# Fitting a minibinder to a DUF3168 protein

Our surface is a patch of strands bordered by loops, with oily and polar side chains intermingled. It belongs to a DUF3168 domain-containing protein from Streptosporangiales, and a helical minibinder of 93 residues covers it.

Here is the target: MSISTVPAVIDELVRRTRLVLPEVQVLDGGPHRDTEPDVICIGFQIPPGAPSVEDTRTRQQLATSPDREQYEITSLASSWRGEQHDAKAVRDRVYEMIDALAAELERDQRLGGLVNRARLSTGALAQEQTSKGATATVRFVISVDAFTR

And here is the starting binder: SLEDILKLLKYIKEIVEDSGDDSKATKKFLKFLKKMKKEVEDEDDDSEKTYKKFLKKIKKAMTDYMDSFVENVPNTESVQKLLFKLHIVKFAI

Predicted starting complex, target first:
Amino acid sequence: MSISTVPAVIDELVRRTRLVLPEVQVLDGGPHRDTEPDVICIGFQIPPGAPSVEDTRTRQQLATSPDREQYEITSLASSWRGEQHDAKAVRDRVYEMIDALAAELERDQRLGGLVNRARLSTGALAQEQTSKGATATVRFVISVDAFTR
Amino acid sequence: SLEDILKLLKYIKEIVEDSGDDSKATKKFLKFLKKMKKEVEDEDDDSEKTYKKFLKKIKKAMTDYMDSFVENVPNTESVQKLLFKLHIVKFAI
């Protein structure tokens, strides 16, 4: 039975995100109880049928090579303000939070040697503004290339 | 799978119950979640089409519930936090 790098990588991403964004609530998975106005969810995607982590294993036929994993960790960043802020304020905050994490991954793409490479890319943005406040949410993906040993 | 829909329904129910809101809109939505759970449990067809049908129903009901809050419930901190969590979950669906 092969041991995946996924659990350790998720733990390390959570740890680093908390370090670079100490005022942001960083969750392993989705929101449950008390949610702060600025949130990053690492490894959060609700089906239809798609896992929060997509795992593609590539086994090399070389006798000395360890097993290789290539996967994507689907995540999101979200910001909310209860005042009558315009949509720009919450959108700018969400991208500011994502930029901070992306800079950390660029600084240490190997996650201290845990992986060969980790990269962040952004996807869909959703915004909403009502009399109850404004929110912005951005999906992002962390692509990982690693060996399982 | 339809098991994932059951997990989603449980997750949404927990978020709503944790809010502590007891409005008519919330009671109605919790009843919907209970009914949807039974429909999923009784469903024999675990196809991708059926799975997407249930997700669409849940997403629409969440939107309707959230809209009802915007229109009808006082804007307290607990309401704002509930709406925020539901926006996150709806986006992830």
């Amino acid at each position: 039975m092969s041991i995946s790098t996924v659990p350790a990588v998720i733990d390390e991403l959570v740890r680093r995100t908390r370090l670079v964004l100490p005022e942001v609530q960083v969750l392993d998975g989705g929101p449950h109880r008390d949610t702060e106005p600025d949130v990053i969810c690492i490894g959060f995607q609700i089906p239809p049928g798609a896992p929060s982590v997509e795992d593609t294993r590539t086994r090399q036929q070389l006798a000395t090579s360890p097993d290789r994993e290539q996967y994507e960790i689907t995540s999101l960043a979200s910001s909310w303000r209860g005042e009558q802020h315009d949509a720009k304020a919450v959108r700018d905050r969400v991208y500011e939070m994502i930029d901070a994490l992306a800079a950390e991954l660029e600084r240490d793409q190997r996650l201290g040697g845990l992986v060969n490479r980790a990269r962040l890319s952004t996807g869909a943005l959703a915004q909403e503004q009502t009399s109850k406040g404004a929110t912005a949410t951005v999906r992002f993906v962390i692509s990982v290339d690693a060996f399982t040993r | 799978s339809l098991e994932d829909i059951l997990k989603l329904l449980k997750y949404i129910k927990e978020i709503v119950e944790d809010s502590g809101d007891d409005s008519k809109a919330t009671k109605k939505f919790l009843k919907f979640l209970k009914k949807m759970k039974k429909e999923v449990e009784d469903e024999d067809d675990d196809s991708e089409k059926t799975y997407k049908k249930f997700l669409k129903k849940i997403k629409k009901a969440m939107t309707d519930y959230m809209d009802s809050f915007v229109e009808n419930v006082p804007n307290t901190e607990s309401v704002q936090k509930l709406l925020f969590k539901l926006h996150i979950v709806k986006f992830a669906i």

Every structure and binding verdict I give you comes from computation, with no experiment behind it.

The binder's fourth helix lies across the strands, while its first and third reach the loops. We compare each candidate with the reference, the best design so far. Mutations are always in the binder, and I flag target residues as we meet them.

## The rim of the patch

We begin with Gln80Arg+Lys85Arg, in the fourth helix. Gln80 rests on target Trp80, and Lys85 on target Pro31 and Thr35. With this pair, the model suggests, the binder may well bind less avidly. Arg85 keeps a hydrogen bond to the backbone of target Arg33 but leaves Pro31 and Thr35, so its broader tip may fit poorly.

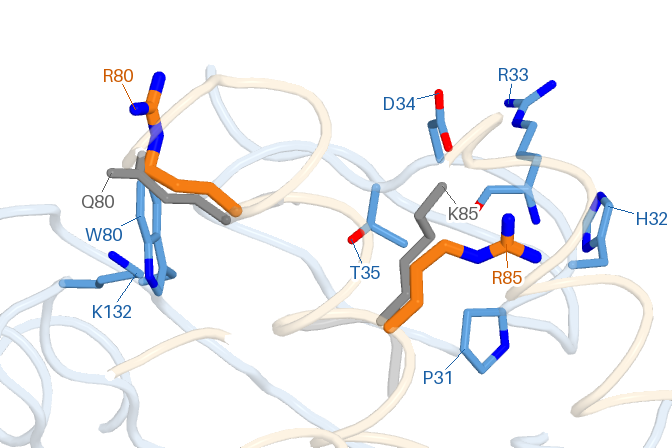
Lys85Arg+Gln80Arg near target Pro31, Arg33 and Trp80, with old side chains gray, new ones orange and target residues blue. These views use one predicted model apiece and draw its polar contacts as dashes; some don't hold up in repeat predictions, and the text doesn't count them.

In Glu14Val+Tyr51Met+Asn75Gln, Glu14 grazes target His32, Asn75 meets target Lys132, and Tyr51 hydrogen-bonds to the target backbone at Pro47 and Gly49. In silico, these mutations should lower affinity. Met51 has no hydroxyl and lets go of that loop, a plausible contributor.

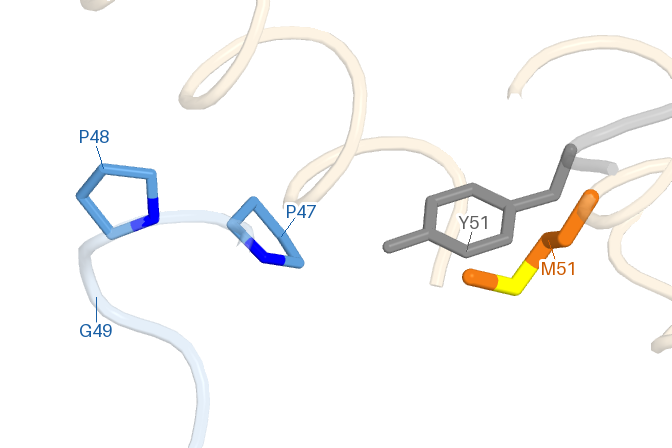
Tyr51Met beside target Pro47, Pro48 and Gly49.

Pro74Glu+Gln80Ile+Lys85Tyr changes residues lying by target Lys132, Trp80 and Pro31, respectively. After these mutations, we expect a loss in affinity relative to the reference. The binder cannot be placed reliably, so contacts offer no explanation.

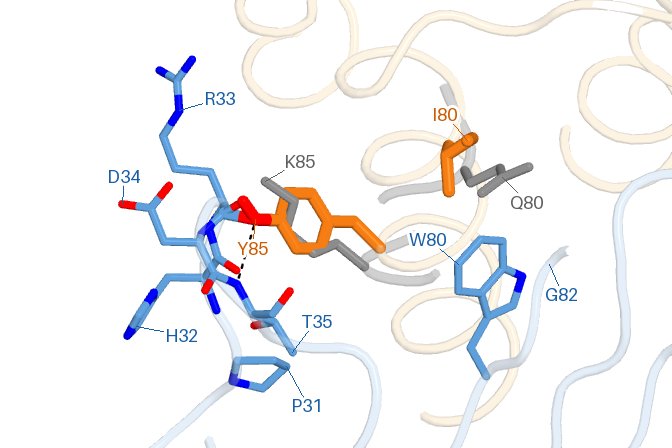
Lys85Tyr+Gln80Ile near target Pro31, Thr35 and Trp80.

Now take Ile15Arg+Leu55Ile+Ala92Glu. Ile15 brushes target Pro31, Leu55 meets target Pro48, and Ala92 nestles against target Phe44 and Ile46. Modified this way, the binder sees its predicted affinity fall sharply. Its placement is uncertain, but I suspect a charge beside those oily residues is costly.

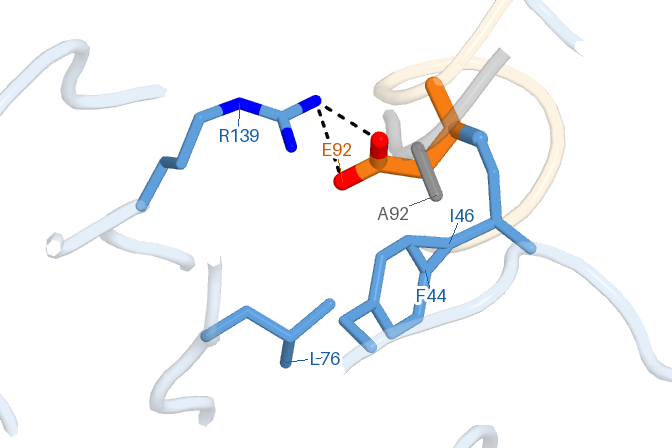
Ala92Glu with target Phe44 and Ile46.

## The strands beneath the fourth helix

Consider Phe84His+Lys90Arg. Phe84 spreads over a target patch including Pro37, Ser78 and Trp80, while Lys90 has no lasting partner. My note on this prediction reads: probably a far better binder. His84 hydrogen-bonds to target Ser78, and Arg90 forms a salt bridge with target Glu128. Histidine keeps a flat ring while offering the serine a polar partner, though either mutation could be helping. This becomes our reference.

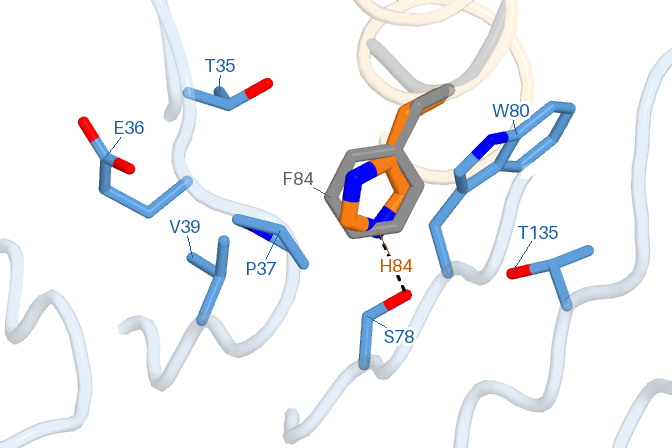
Phe84His among target Pro37, Ser78 and Trp80.

Asn75Tyr+Lys81Thr+Arg90Tyr involves three polar links: Asn75 bonds to the backbone of target Lys132, while Lys81 and Arg90 pair with target Asp34 and Glu128. I'd call it a heavy loser for predicted binding. All three links vanish, and their combined loss probably matters.

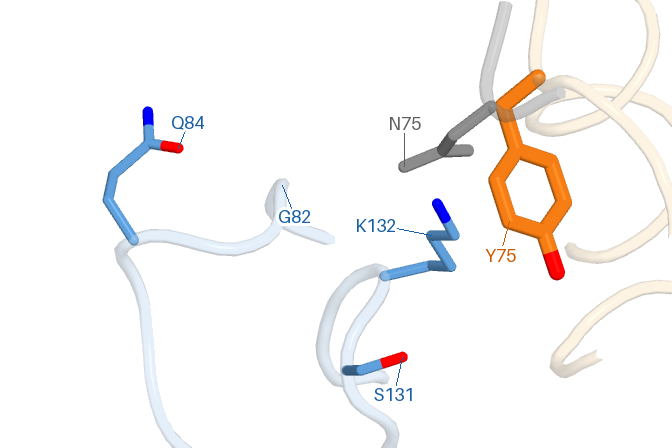
Asn75Tyr beside target Ser131 and Lys132.

Next comes Val79Ile+Lys85Ile+Arg90Met. Val79 touches target Lys132, Lys85 lies along target Pro31, Arg33 and Thr35, and Arg90 holds its salt bridge. With these mutations, the modelled binder may well bind more avidly. Ile79 and Met90 make no lasting contact, so that bridge looks dispensable. Ile85 keeps the lysine's neighbors, perhaps benefiting from having no positive charge beside target Arg33. We carry all three forward.

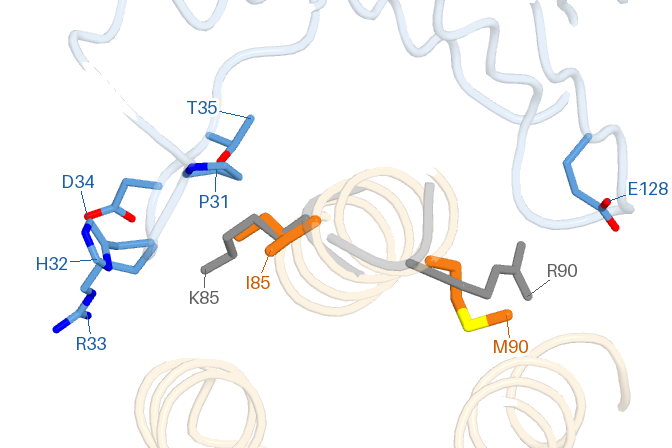
Lys85Ile+Arg90Met with target Pro31, Arg33 and Glu128.

His84Asn+Ala92Trp replaces the partner of target Ser78 and the alanine against target Phe44 and Ile46. In silico, this should lower affinity greatly. No dependable arrangement emerges; losing the ring or crowding the alanine's site could be responsible.

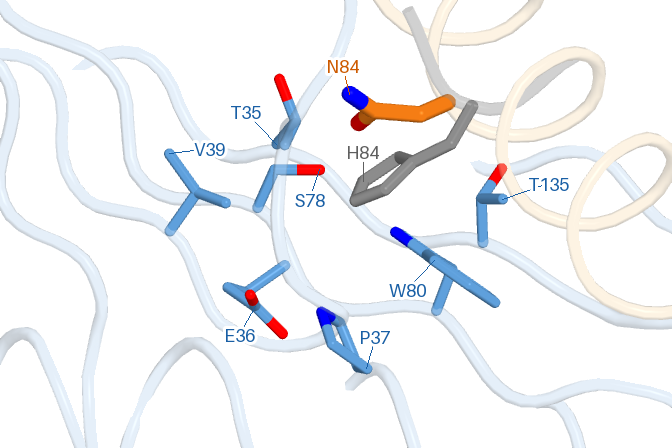
His84Asn near target Pro37, Ser78 and Trp80.

In Leu8Glu+Ile88Leu, Leu8 currently has no stable contact, while Ile88 sits on target Pro31, Leu76 and Ser78. After this pair, the binder shows a large predicted loss in affinity. Glu8 skims target Ile46, and Leu88 trades target Leu76 for Thr35. Moving the side chain's branch may spoil a close hydrophobic fit.

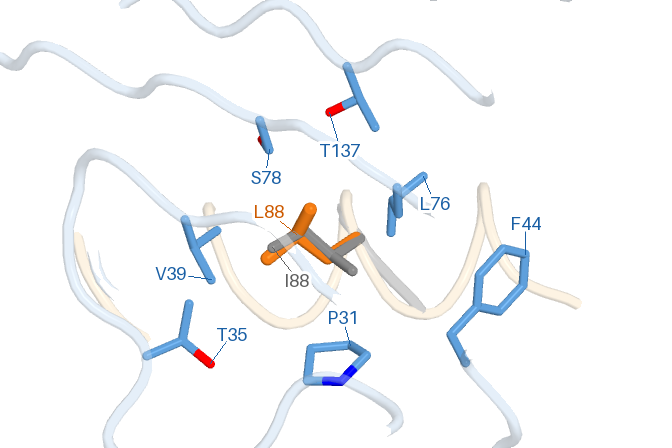
Ile88Leu among target Pro31, Thr35 and Leu76.

Take Gln80Glu+His87Tyr+Met90Arg. Gln80 hydrogen-bonds to target Trp80, His87 rests on target Glu128 and Thr135, and Met90 is unengaged. Through these changes, computed affinity holds about steady, and the reference stays. Tyr87 reaches target Trp80 and the salt bridge returns, but lost hydrogen bonds to target Lys132 may offset them.

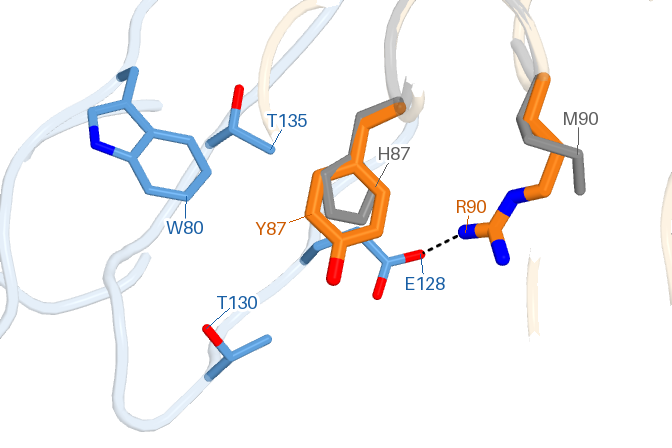
His87Tyr+Met90Arg with target Trp80, Glu128 and Thr135.

Leu8Glu+His87Asn changes that same histidine and the idle leucine. My note on the calculation: probably neutral, so we keep neither. Asn87 retains the histidine's partners, and Glu8 meets target Ile46 and Pro47. Since Leu8Glu is tolerated here, Ile88Leu looks the likelier cause of the earlier loss.

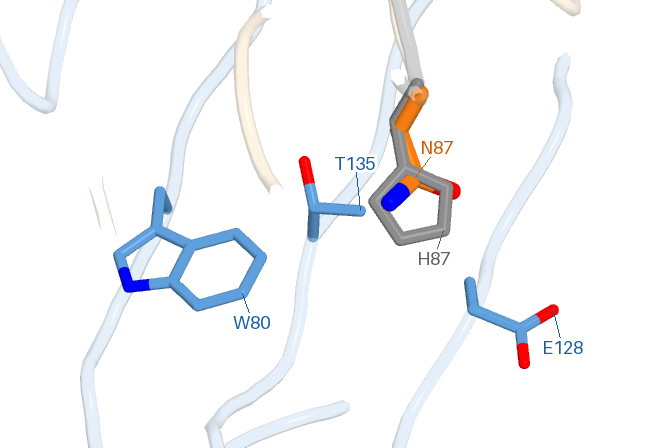
His87Asn beside target Glu128 and Thr135.

Tyr11Gln+His84Gln+His87Met replaces both histidines over the strands, plus a first-helix tyrosine bonded to the backbone of target Pro31. I'd call this a loser for predicted binding, by a wide margin. Removing three rings may cost packing, but the geometry is too uncertain to tell.

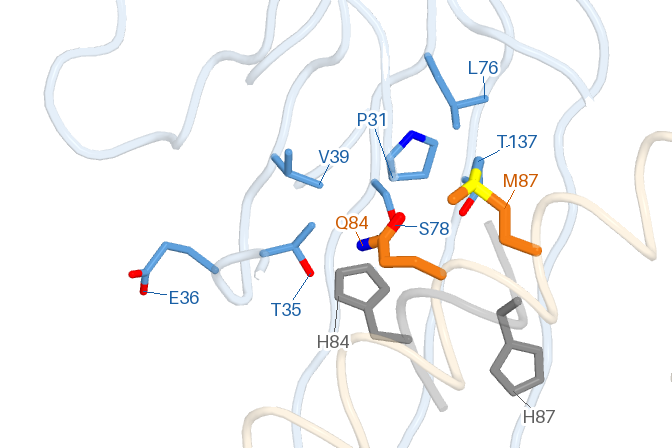
His84Gln+His87Met near target Val39, Leu76 and Ser78.

Now consider Glu14Asp+Phe69Leu+His87Tyr. Glu14 has no regular partner, Phe69's backbone bonds to target Lys132, and His87 still meets target Glu128 and Thr135. With this set, the binder may well bind more avidly, by the model's account, and we adopt it. Asp14 stays unengaged, Leu69 only grazes target Lys132, and Tyr87 adds target Trp80. The larger ring plausibly helps, although it also appears in a neutral candidate and is never tested alone.

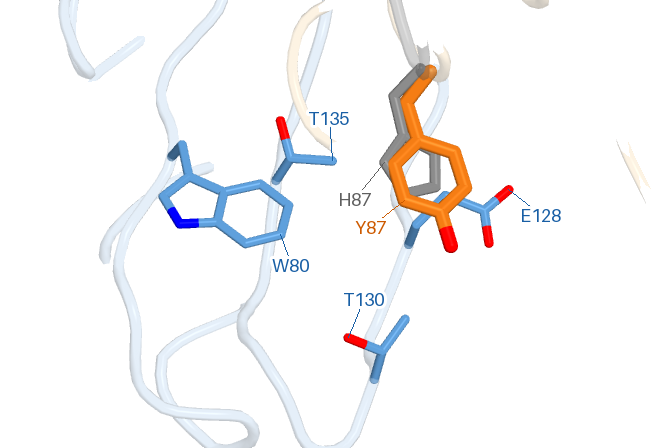
His87Tyr among target Trp80, Glu128 and Thr135.

In Tyr51Val+His84Tyr+Ala92Met, Tyr51 now lacks a steady contact, His84 bonds to target Ser78, and Ala92 adjoins target Phe44 and Ile46. In silico, this should lower affinity steeply. Without a trustworthy structure, I can only guess that positions 84 and 92 lack room for larger side chains.

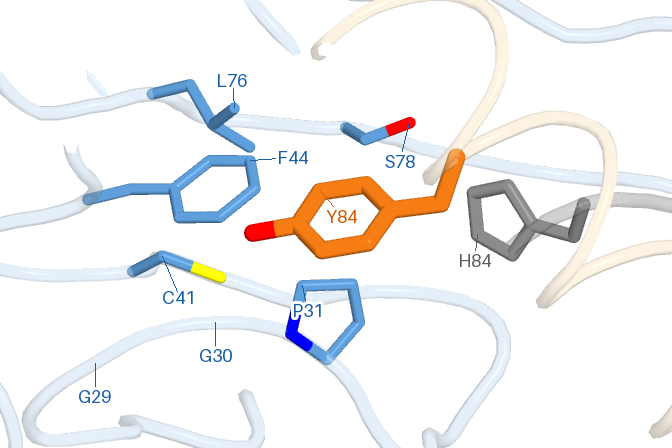
His84Tyr, laid onto the earlier design's pose, near target Pro31, Leu76 and Ser78.

## The loops and adjoining strands

Lys7Met+Asn75Asp alters a lysine brushing target Gly49 and a loop asparagine against target Lys132. After this pair, we expect rough parity in affinity with the reference, which stays. Met7 remains peripheral, and Asp75 touches the target lysine without forming a salt bridge, perhaps why its charge brings no evident benefit.

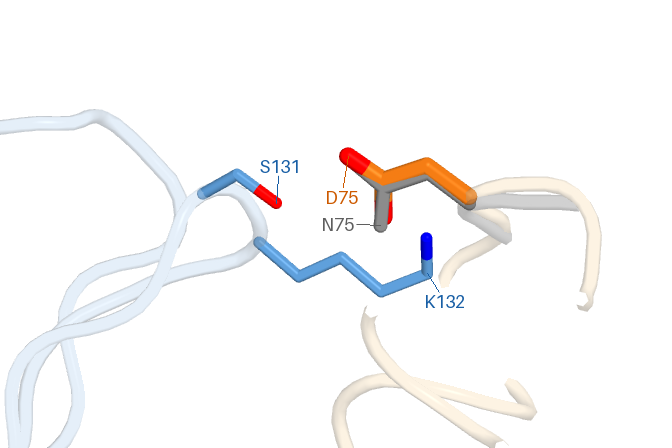
Asn75Asp beside target Ser131 and Lys132.

In Pro74Gln+Ile85Tyr+Ile88His, Pro74 skims target Lys132, Ile85 lines the target's Pro31 loop, and Ile88 spans target Pro31, Leu76 and Ser78. Through these mutations, predicted affinity falls a long way. Tyr85 gains hydrogen bonds to the loop's backbone, and His88 bonds to target Ser78 but leaves Leu76. New hydrogen bonds apparently cannot repay the disturbed packing.

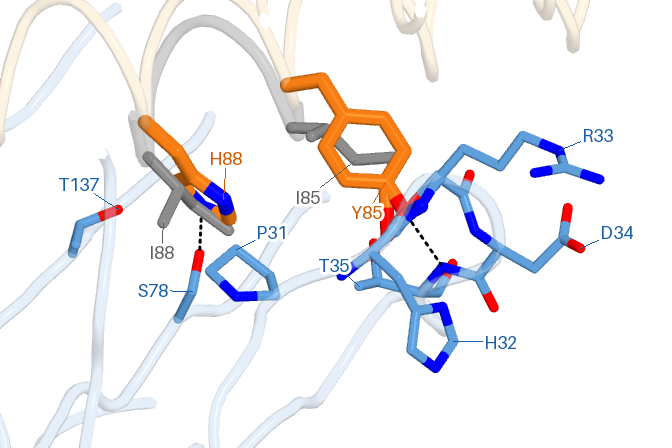
Ile85Tyr+Ile88His with target Pro31, His32, Arg33 and Ser78.

Tyr11Phe+His84Asn+Ile88Tyr changes partners of target Pro31, Ser78 and Leu76, respectively. My note on this prediction: probably a far worse binder. Phe11 loses the bond to the target backbone, and Asn84 bonds to target Thr135 instead of Ser78. Tyr88 keeps the isoleucine's neighbors, though its bulk may loosen packing nearby.

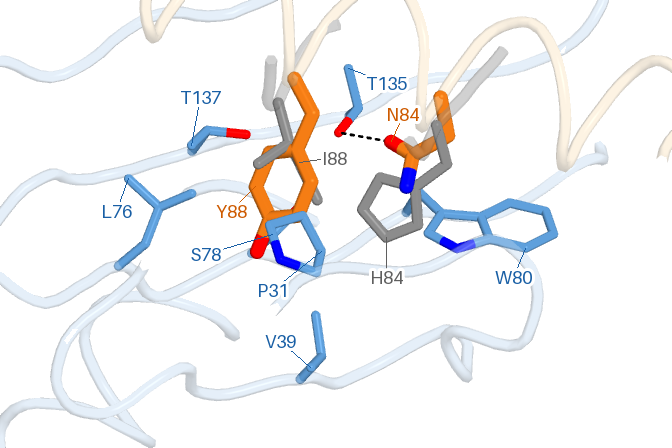
Ile88Tyr+His84Asn near target Leu76, Ser78 and Thr135.

In Asp4Ser+Ile15Val+Leu55Arg, only Asp4 reaches the target, brushing its Gly49. I'd call this neutral for predicted binding, and the reference stands. Ser4 meets target Pro47, Val15 grazes target Pro31, and Arg55 stays free, all probably too peripheral to matter.

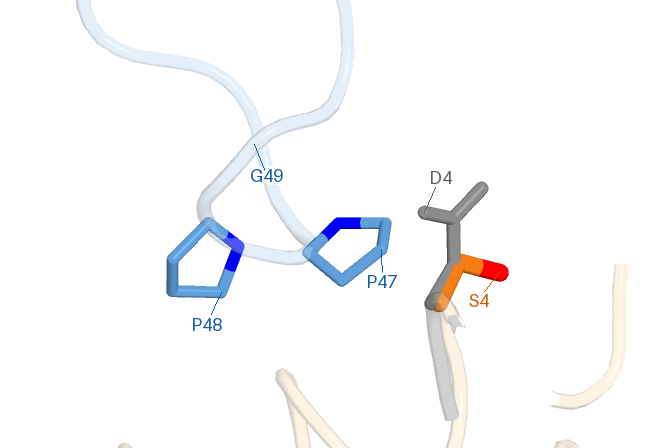
Asp4Ser beside target Pro47, Pro48 and Gly49.

## The whole interface

Our best design carries Glu14Asp+Phe69Leu+Val79Ile+Phe84His+Lys85Ile+His87Tyr+Lys90Met. Its interface is confidently modelled, and it is predicted to bind far better than the start.

Here is its sequence: SLEDILKLLKYIKDIVEDSGDDSKATKKFLKFLKKMKKEVEDEDDDSEKTYKKFLKKIKKAMTDYMDSLVENVPNTESIQKLLHILYIVMFAI

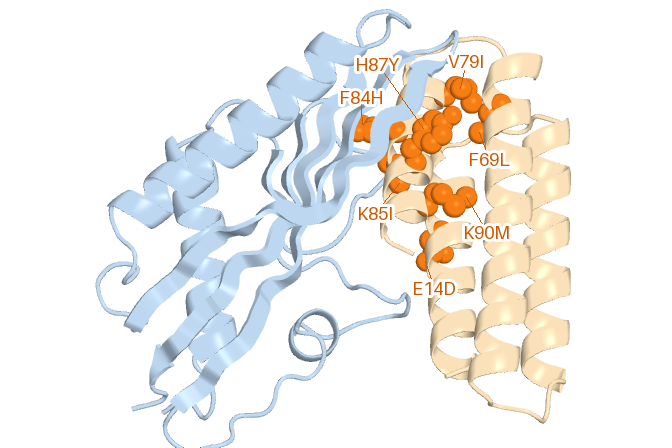
The final complex, with the target pale blue, the binder pale orange and side chains that differ from the start as orange spheres.

So what does this target want? Because mutations arrive in groups, each preference is an inference. The predictions favor a fourth helix with histidine at 84, offering a ring and a hydrogen bond to target Ser78. They favor hydrophobic isoleucines at 85 and 88, tyrosine at the more tolerant 87, and a small alanine at 92.

Around these, the favored design keeps Tyr11 bonded to target Pro31, Gln80 and Leu83 against target Trp80, and backbone bonds from Val70 and Val73 to target Lys132. Phe91, never varied, covers the strands near target Ala126 and Thr137.

The predictions discourage bulk or charge at 92, reshaping 88, arginine or tyrosine at 85, and replacing His84. Above all, they favor preserving this close fit over adding polar contacts that disturb it.